Antibody Fv variants against an ArsR family transcriptional regulator

The surface covered by this antibody Fv lay on an ArsR family transcriptional regulator from Thermoproteaceae. It took in the target's N-terminal loop, the helix following it and parts of later helices, mixing aromatic and aliphatic side chains with polar and charged ones. All structures and effects on binding described here were computed, and none was measured.

Target sequence: MSKPSFPLHYVIYQYLKMKKESSIKDLMQALKAFGYENVDEGEVLRVLMRLELNGLVAVSTDRKYKYYIKLRQ

Starting design: VH: EVQLVQSGAEVKKPGSSVKVSCKASGGSVRRMAISWVRQAPGQGLEWMGVIIPRLGLLNYAQKFQGRVTITADESTSTAYMELSSLRSEDTAVYYCAREESDSDALPSWGQGTLVTVSS VL: NFMLTQPHSVSESPGKTVTISCTRSSGSIVANPVQWYQQRPGSAPTTVIYENSKRPSGVPDRFSGSIDSSSNSASLTISGLKTEDEADYYCQSVEIKLIITVFGGGTKLTVL

This is the structural model for those sequences.
Amino acid sequence: MSKPSFPLHYVIYQYLKMKKESSIKDLMQALKAFGYENVDEGEVLRVLMRLELNGLVAVSTDRKYKYYIKLRQ
Amino acid sequence: EVQLVQSGAEVKKPGSSVKVSCKASGGSVRRMAISWVRQAPGQGLEWMGVIIPRLGLLNYAQKFQGRVTITADESTSTAYMELSSLRSEDTAVYYCAREESDSDALPSWGQGTLVTVSS
Amino acid sequence: NFMLTQPHSVSESPGKTVTISCTRSSGSIVANPVQWYQQRPGSAPTTVIYENSKRPSGVPDRFSGSIDSSSNSASLTISGLKTEDEADYYCQSVEIKLIITVFGGGTKLTVL
């Protein structure tokens, strides 16, 4: 699986700054528009956990969405 | 493999500007994140800024805000860094470097461009 | 903004081991992986460690990296020192919110 050409954590953070919140499925769909057609959910989750550890987002589980993300601050 | 080739050395007078180019091969600059890093003689590495053309993202280190302009030309696959109001302390080797997509690493560096500012 | 602090210089004999530290002044080193670069005189930096402990292809396994959350620091360890290891070494990390990259001040390694 080919990797995207530019930093995924900046793409995800900029997306969440715009949307304020998102399901992981909506985020994955949006990443395709930025050229990340081959990125998988595990890779996205690793970035989301890094963003959460930096206090930038909150990641929760939801039976409807599996994972849901809210921008912090 | 991505290769970054920079423009040649320049000698500049104080108060002038310099524009260094960084041509990317093995991929389009549009699909890259290009950082600029300088190194004064005998000194450490100093990050200047980054451009990510696909995202319309551009950010500069606070120290260079107002004097540095980073751009990219997708048709020639070339990034540029322009530093204005040059002073002798701007004498340095200027590098471009490509950021990695899934880490914070800079795996590819240009060969460097020496800019000498002398009065 | 944060700083990465390295010792100015270290030295050691061939065959021995050195460790170069890199302390992050604010923000979590656990949350922001550290890279290490080697730079020989007249050359661009090259990556020897990324994501705290991973080696790029072609970097010998005598180069290793680690982090310590309690001191908020990273370490580059070079075992079995060779004279070719004599170089400047820089750590690097990022601040995601501000979209900035920071290098440590650099450490000159002398192999005597």
């Amino acid at each position: 699986m080919s990797k995207p050409s530019f930093p995924l954590h900046y793409v995800i953070y900029q997306y969440l700054k715009m949307k304020k919140e998102s399901s992981i499925k909506d985020l994955m769909q949006a990443l395709k528009a930025f050229g990340y057609e081959n990125v998988d959910e595990g890779e996205v989750l690793r970035v989301l956990m890094r963003l959460e550890l930096n206090g930038l987002v909150a990641v929760s589980t939801d039976r409807k969405y599996k994972y849901y993300i809210k921008l912090r601050q | 493999e991505v290769q970054l080739v920079q423009s040649g050395a320049e000698v500049k007078k104080p108060g002038s500007s310099v524009k260094v180019s960084c041509k990317a091969s093995g991929g389009s600059v549009r699909r890259m994140a290009i950082s600029w890093v300088r190194q004064a003689p005998g000194q450490g590495l100093e990050w200047m800024g980054v451009i990510i053309p696909r995202l319309g993202l551009l950010n500069y280190a606070q120290k260079f805000q107002g004097r540095v302009t980073i751009t990219a030309d997708e048709s020639t696959s070339t990034a540029y860094m322009e530093l204005s109001s040059l002073r002798s302390e701007d004498t340095a080797v200027y590098y471009c470097a490509r950021e990695e997509s899934d880490s914070d690493a800079l795996p590819s560096w240009g060969q460097g461009t020496l800019v000498t500012v002398s009065s | 903004n944060f700083m990465l602090t390295q010792p100015h210089s270290v030295s050691e004999s061939p065959g021995k081991t050195v460790t170069i530290s890199c302390t992050r002044s604010s923000g979590s080193i656990v949350a922001n992986p550290v890279q290490w670069y080697q730079q020989r005189p007249g050359s661009a930096p090259t990556t020897v460690i990324y994501e705290n402990s991973k080696r790029p292809s072609g970097v010998p396994d005598r180069f290793s990296g680690s982090i310590d959350s309690s001191s908020n620091s990273a370490s580059l360890t070079i075992s079995g020192l060779k004279t070719e290891d004599e170089a400047d070494y820089y750590c690097q990390s990022v601040e995601i919110k501000l979209i900035i990259t920071v290098f440590g001040g650099g450490t000159k390694l002398t192999v005597l």

Residues were numbered sequentially along each chain. At the start, heavy-chain Ile52, Arg54 and Leu55 gathered around target Phe6, and heavy-chain Asp104 formed a salt bridge with target Arg50. Light-chain Ile96 lay among target His9, Tyr10, Arg50, Leu51 and Leu56, while light-chain Ala31 and Asn32 supplied hydrogen bonds nearby. Each mutant was made from and compared with the reference, meaning the best design up to that point.

The heavy-chain R54M/light-chain K97P mutant had about the same predicted affinity as the starting design, which remained the reference. Met54 kept the arginine's contact with target Phe6 but lost target Phe34 and a hydrogen bond to the backbone of target Ala33. Pro97 touched target Leu56, as the lysine had, and added target Tyr13. Gains and losses may have cancelled.

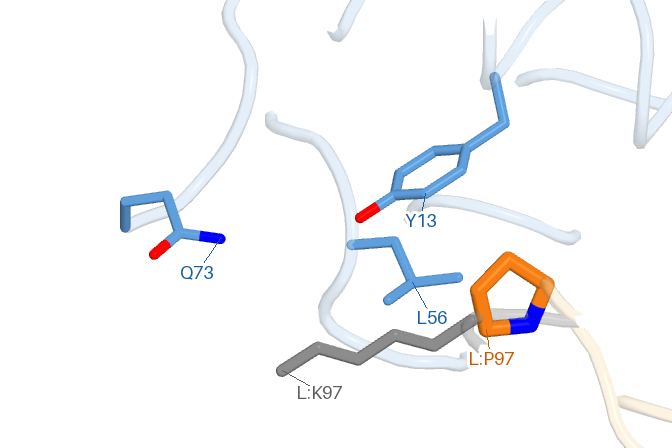
Light-chain K97P is shown with the old side chain gray, the new one orange, and target Tyr13, Leu56 and Gln73 blue. Only one of the repeated predictions is pictured each time, with dashes for its possible hydrogen bonds; the text counts only contacts that most of the models share.

Heavy-chain M32F/E100A was predicted to bind better and became the reference. Met32 had only grazed target Ser5 and Phe6, whereas Phe32 rested against Ser5. Ala100, like the glutamate, made little contact. Heavy-chain Arg31 gained a hydrogen bond to the backbone of target Lys3, and the hydrogen bond from heavy-chain Arg54 moved to the backbone of target Phe34. This mutant alone could not apportion the credit.

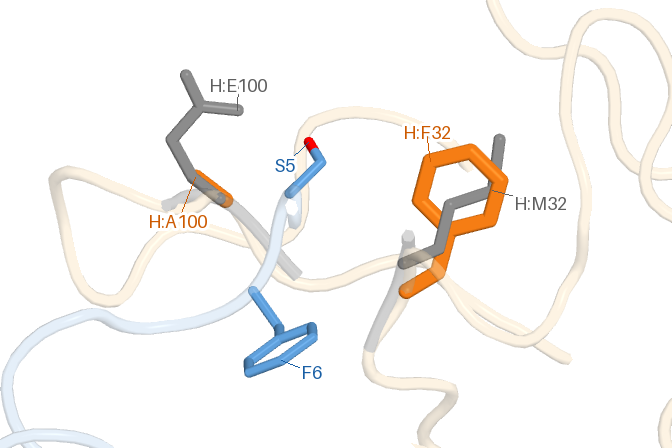
Heavy-chain M32F/E100A is shown with target Ser5 and Phe6.

With heavy-chain A100E, predicted affinity was much lower. Ala100 had only brushed target Phe6 and Pro7, yet restoring the glutamate left no reliable model of the complex. Alanine therefore mattered, at least alongside heavy-chain Phe32. Direct contacts did not explain this, although a small uncharged residue may have suited the shape of CDR-H3.

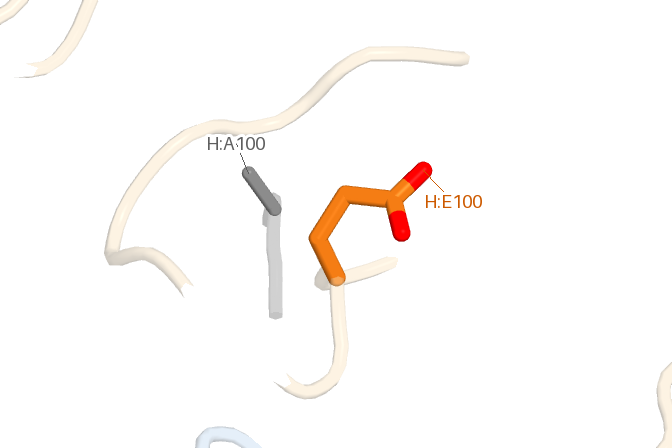
Heavy-chain A100E is shown, with no target residue close enough to draw.

Light-chain E95Y/I99L was predicted to destabilize the complex greatly. Glu95 had scarcely reached target Tyr10, while Ile99 had leaned on it, and the mutant could not be placed with confidence. A bulky ring or a differently branched side chain may have crowded this spot, but the substitutions were not tested separately.

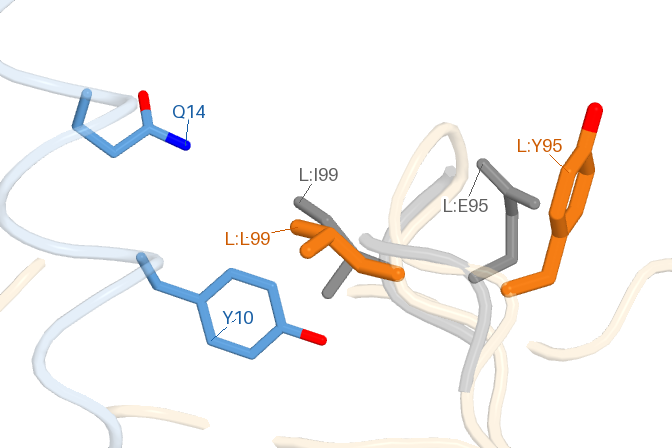
Light-chain E95Y/I99L is laid onto the reference pose beside target Tyr10 and Gln14.

Heavy-chain R54K/E99V was predicted to bind worse. Arg54 had touched target Met1, Phe6 and Phe34 and hydrogen-bonded to the Phe34 backbone, but Lys54 retained only Phe6 despite carrying the same charge. Val99 met target Pro7 as the glutamate had, and heavy-chain Leu55 lost target Tyr10. The thinner contact around CDR-H2 was a plausible cause, though valine may have contributed.

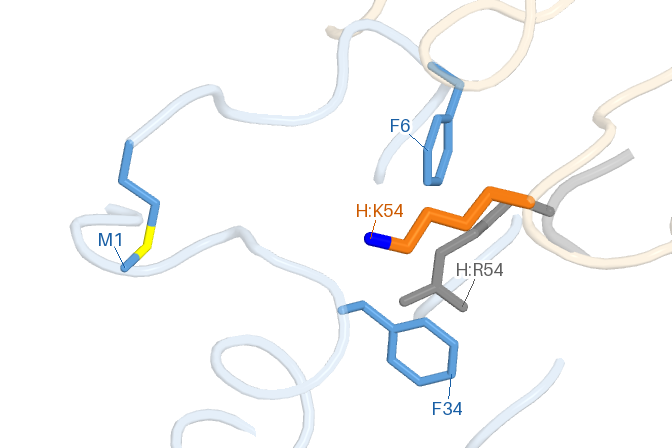
Heavy-chain R54K is shown with target Met1, Phe6 and Phe34.

Heavy-chain R54T/light-chain I99V was predicted to be harmless but no improvement, so the reference stood. Of the arginine's partners, Thr54 kept only target Phe6, while Val99 preserved the contact with target Tyr10. Heavy-chain Ala33 gained a contact with target Phe6, which may have helped offset the losses.

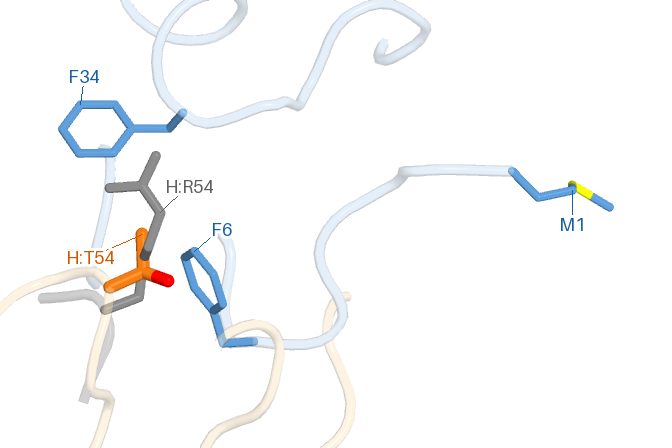
Heavy-chain R54T is shown with target Met1, Phe6 and Phe34.

Heavy-chain I52E made the Fv much less likely to bind, by the model. Ile52 had sat against the rings of target Phe6 and Tyr10, and no dependable arrangement emerged with glutamate. Burying a carboxylate between those rings probably cost it hydration without offering a compensating charge.

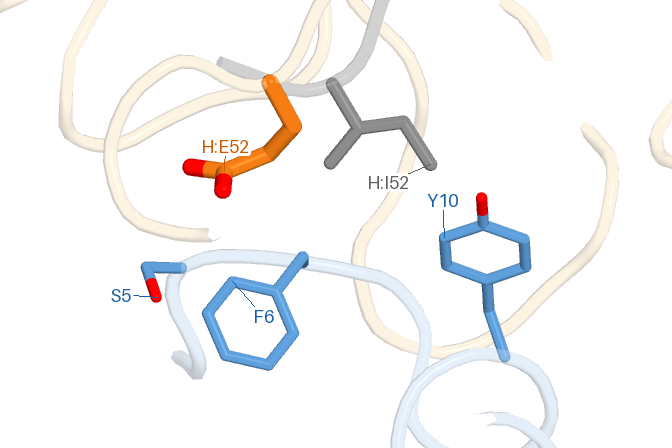
Heavy-chain I52E is shown with target Ser5, Phe6 and Tyr10.

For heavy-chain I52L, predicted affinity was also far lower, and the binding geometry was uncertain. Leucine matches isoleucine in size and hydrophobicity but branches farther from the backbone. The fit against target Phe6 and Tyr10 thus seemed to depend on shape as well as nonpolar character.

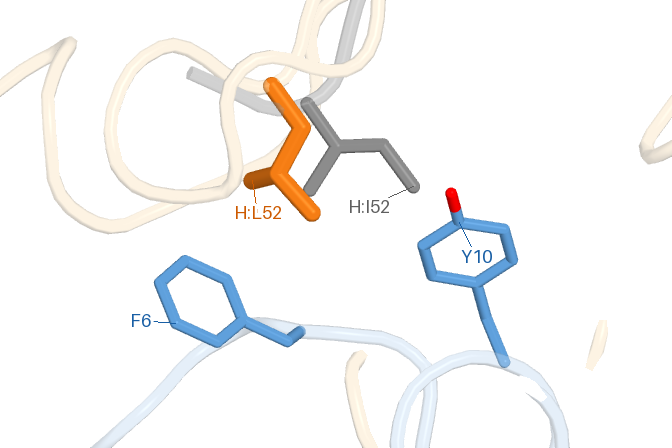
Heavy-chain I52L is shown with target Phe6 and Tyr10.

Light-chain N32D/I96W was predicted to be very harmful. Asn32 had hydrogen-bonded to target Arg50 and Asn54, and Ile96 had nestled among target His9, Tyr10, Arg50, Leu51 and Leu56. The mutant gave no trustworthy structure. Aspartate lacks asparagine's side-chain hydrogen-bond donor, and tryptophan may have overfilled the isoleucine's space, so either could have been responsible.

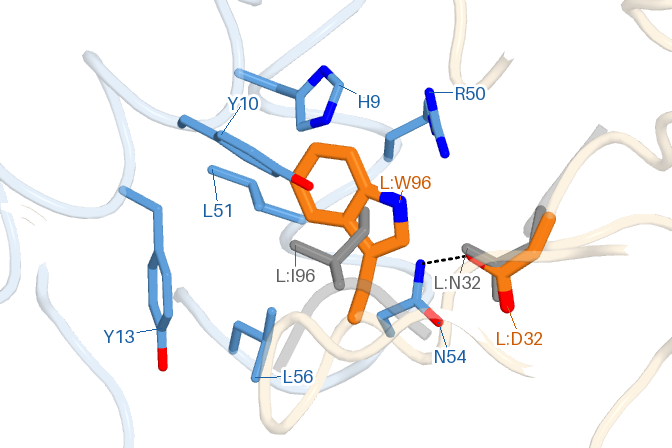
Light-chain N32D/I96W is shown with target residues including Tyr10, Arg50, Asn54 and Leu56.

Heavy-chain R54V lowered predicted affinity. Valine touched target Phe6 but gave up target Met1 and Phe34, along with the backbone hydrogen bond. Heavy-chain Arg31 also lost its hydrogen bond to target Lys3, and heavy-chain Leu55 lost target Tyr10. Since the similarly sized threonine had been tolerated in a double mutant, these neighbouring losses may have mattered as much as the shorter reach.

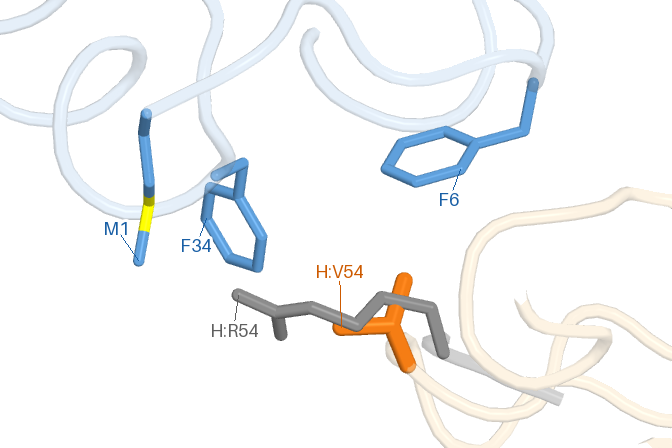
Heavy-chain R54V is shown with target Met1, Phe6 and Phe34.

The heavy-chain I52V/light-chain I96E mutant was predicted to bind far worse, and its position on the target was unresolved. Valine removed a methyl group from the side chain facing target Phe6 and Tyr10, while glutamate put a charge where isoleucine had met target Leu51 and Leu56. Both could have weakened nonpolar packing, and neither was isolated.

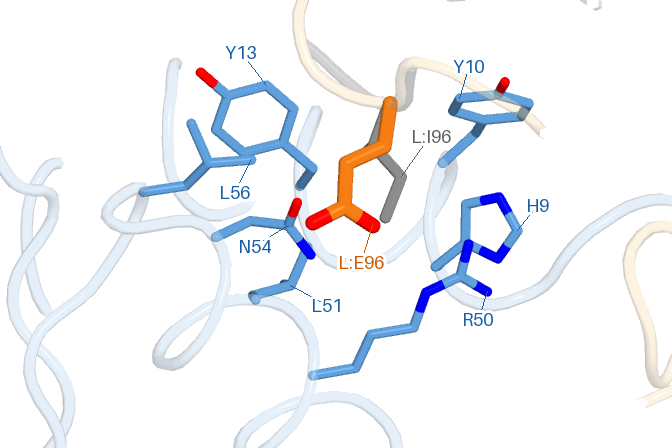
Light-chain I96E is laid onto the reference pose among target residues including His9, Tyr10, Arg50, Leu51 and Leu56.

Heavy-chain R54M gave much higher predicted affinity and was carried forward. Methionine surrendered target Met1 and the arginine's hydrogen bond, but held target Phe6 and Phe34 and added target Pro4. A long, flexible, uncharged side chain apparently suited this cluster of rings. When paired with light-chain K97P in the starting design, Met54 had reached only Phe6, so its benefit seemed to depend on the rest of the Fv.

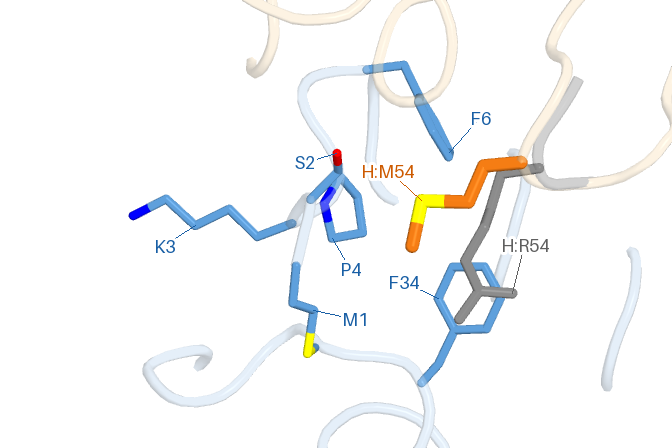
Heavy-chain R54M is shown with target residues including Met1, Pro4, Phe6 and Phe34.

Heavy-chain F32W/light-chain N32P was much less likely to bind, by the model, and yielded no credible complex. Phe32 had lain against target Ser5, where tryptophan may have been too large. Proline could not replace the asparagine's hydrogen bond to target Asn54 and may also have distorted CDR-L1. Their separate effects remained unknown.

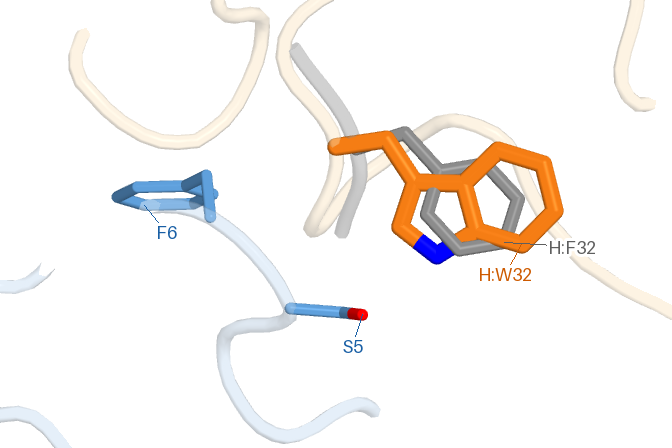
Heavy-chain F32W is laid onto the reference pose beside target Ser5 and Phe6.

Heavy-chain L55K was predicted to destabilize the complex severely. Leu55 had been surrounded by target Phe6, Tyr10, Val11 and Phe34, and the lysine mutant could not be positioned reliably. That largely hydrophobic patch probably had no way to accommodate a charged amino group.

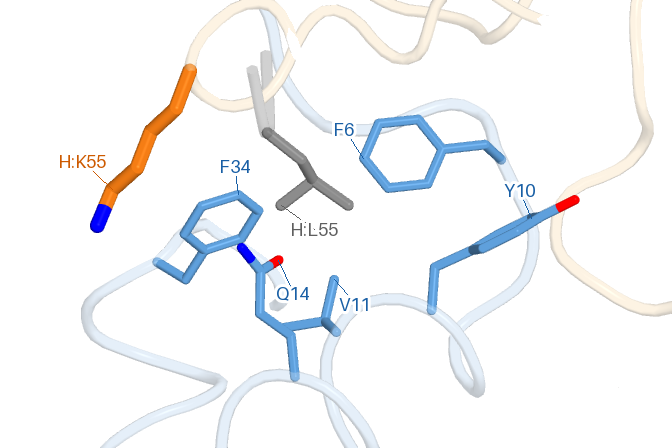
Heavy-chain L55K is laid onto the reference pose with target Phe6, Tyr10, Val11, Gln14 and Phe34.

With heavy-chain A100L/S101I, predicted affinity fell sharply. Ala100 had skimmed target Ser5, Phe6 and Pro7, and Ser101 had sat against Ser5. The new contacts could not be established, but larger side chains may not have fitted where CDR-H3 ran close to the target's N-terminal loop.

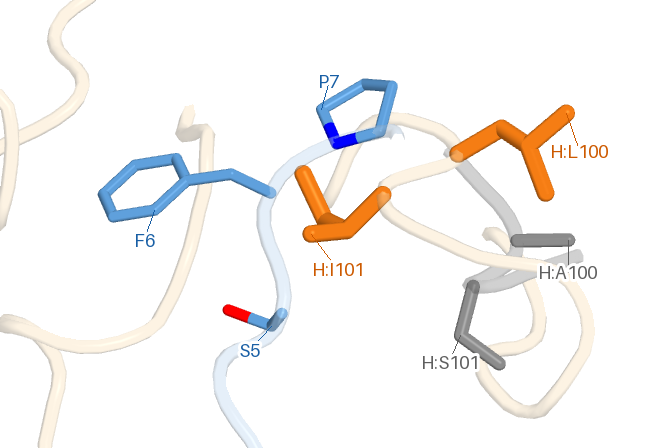
Heavy-chain A100L/S101I is shown with target Ser5, Phe6 and Pro7.

Heavy-chain S103G was predicted to bind much worse. Serine had made only glancing contact with target Pro7, as glycine did with target Pro7 and His9. Heavy-chain Arg31 exchanged packing against target Ser5 for a hydrogen bond to it. These small shifts did not account for so large an effect, though glycine may have made the loop too flexible.

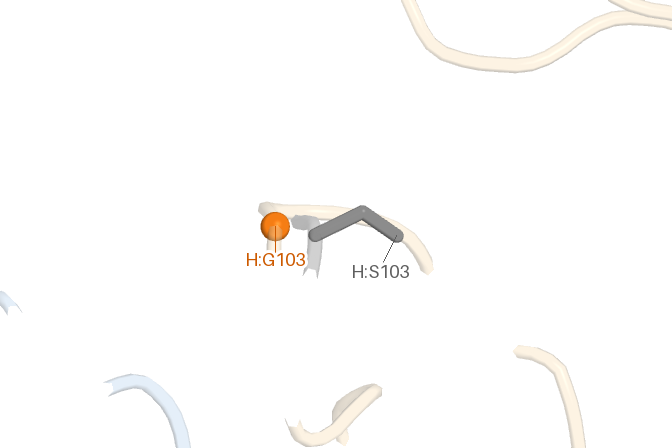
Heavy-chain S103G is shown, with no target residue close enough to draw.

Heavy-chain E99L/light-chain I99A was predicted to stabilize the complex and became the reference. Glu99 had touched and hydrogen-bonded to target Tyr10, whereas Leu99 settled against target Pro7. Light-chain Ala99 still reached Tyr10. Heavy-chain Ala33 gained target Phe6, and light-chain Lys97 gained target Tyr13. Removing a charge and trimming a side chain may have allowed a closer fit, but the credit belonged to the pair.

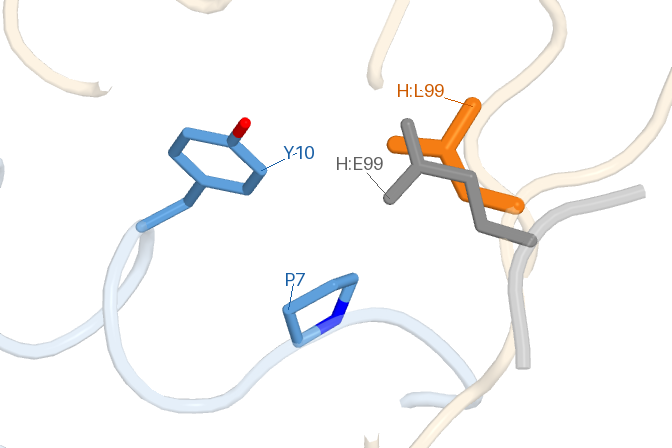
Heavy-chain E99L is shown with target Pro7 and Tyr10.

Light-chain K97P/A99D was predicted to be strongly harmful. Pro97 kept target Tyr13 and Leu56, and Asp99 kept target Tyr10 while adding a hydrogen bond to target His9. Heavy-chain Leu57 and Leu99 also gained Tyr10, but heavy-chain Asp104 lost its hydrogen bond to His9 and heavy-chain Ala33 lost target Phe6. Partly burying the aspartate, or constraining the loop with proline, may have outweighed the added contacts.

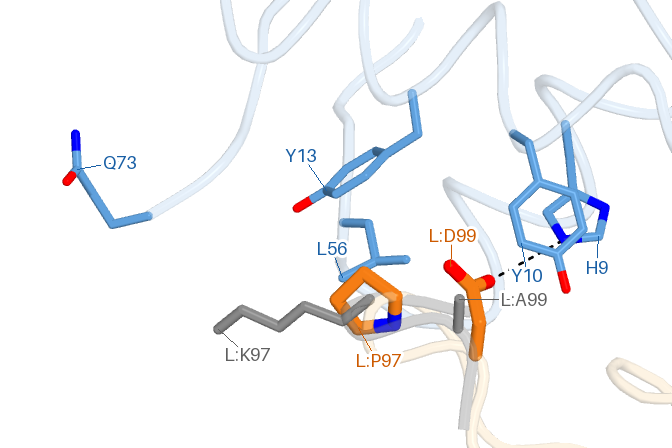
Light-chain K97P/A99D is shown with target His9, Tyr10, Tyr13, Leu56 and Gln73.

The best design overall carried heavy-chain M32F/R54M/E99L/E100A and light-chain I99A. It was predicted to bind far better than the starting design, and its interface was modelled with confidence.

Final design: VH: EVQLVQSGAEVKKPGSSVKVSCKASGGSVRRFAISWVRQAPGQGLEWMGVIIPMLGLLNYAQKFQGRVTITADESTSTAYMELSSLRSEDTAVYYCARLASDSDALPSWGQGTLVTVSS VL: NFMLTQPHSVSESPGKTVTISCTRSSGSIVANPVQWYQQRPGSAPTTVIYENSKRPSGVPDRFSGSIDSSSNSASLTISGLKTEDEADYYCQSVEIKLAITVFGGGTKLTVL

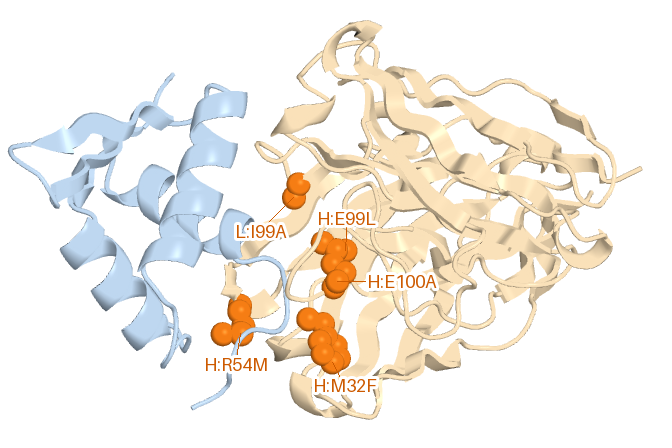
The final complex is shown with the target pale blue, the binder pale orange, and side chains that differ from the start as orange spheres.

The predictions favored a closely fitted nonpolar surface over target Pro4, Phe6, Pro7, Tyr10 and Phe34. On the heavy chain, that meant the particular branching of Ile52, a flexible methionine at 54 and a hydrophobic leucine at 55, supported by a small alanine at 100 alongside Phe32. Heavy-chain Leu99 and light-chain Ala99 were favored together. Around target Arg50 and Asn54, the preferred designs retained aliphatic light-chain Ile96 and hydrogen-bonding light-chain Asn32, although neither was varied alone. They also kept the backbone hydrogen bonds of light-chain Ala31 and the salt bridge from heavy-chain Asp104, positions that went untested.

The predictions disfavored charge at heavy-chain 52, 55 and 100, leucine at heavy-chain 52, valine at heavy-chain 54 and glycine in place of heavy-chain Ser103. Evidence from double mutants also weighed, less certainly, against further bulk at heavy-chain 32, 100 and 101 or light-chain 95 and 96, and against acidic residues at light-chain 32, 96 and 99.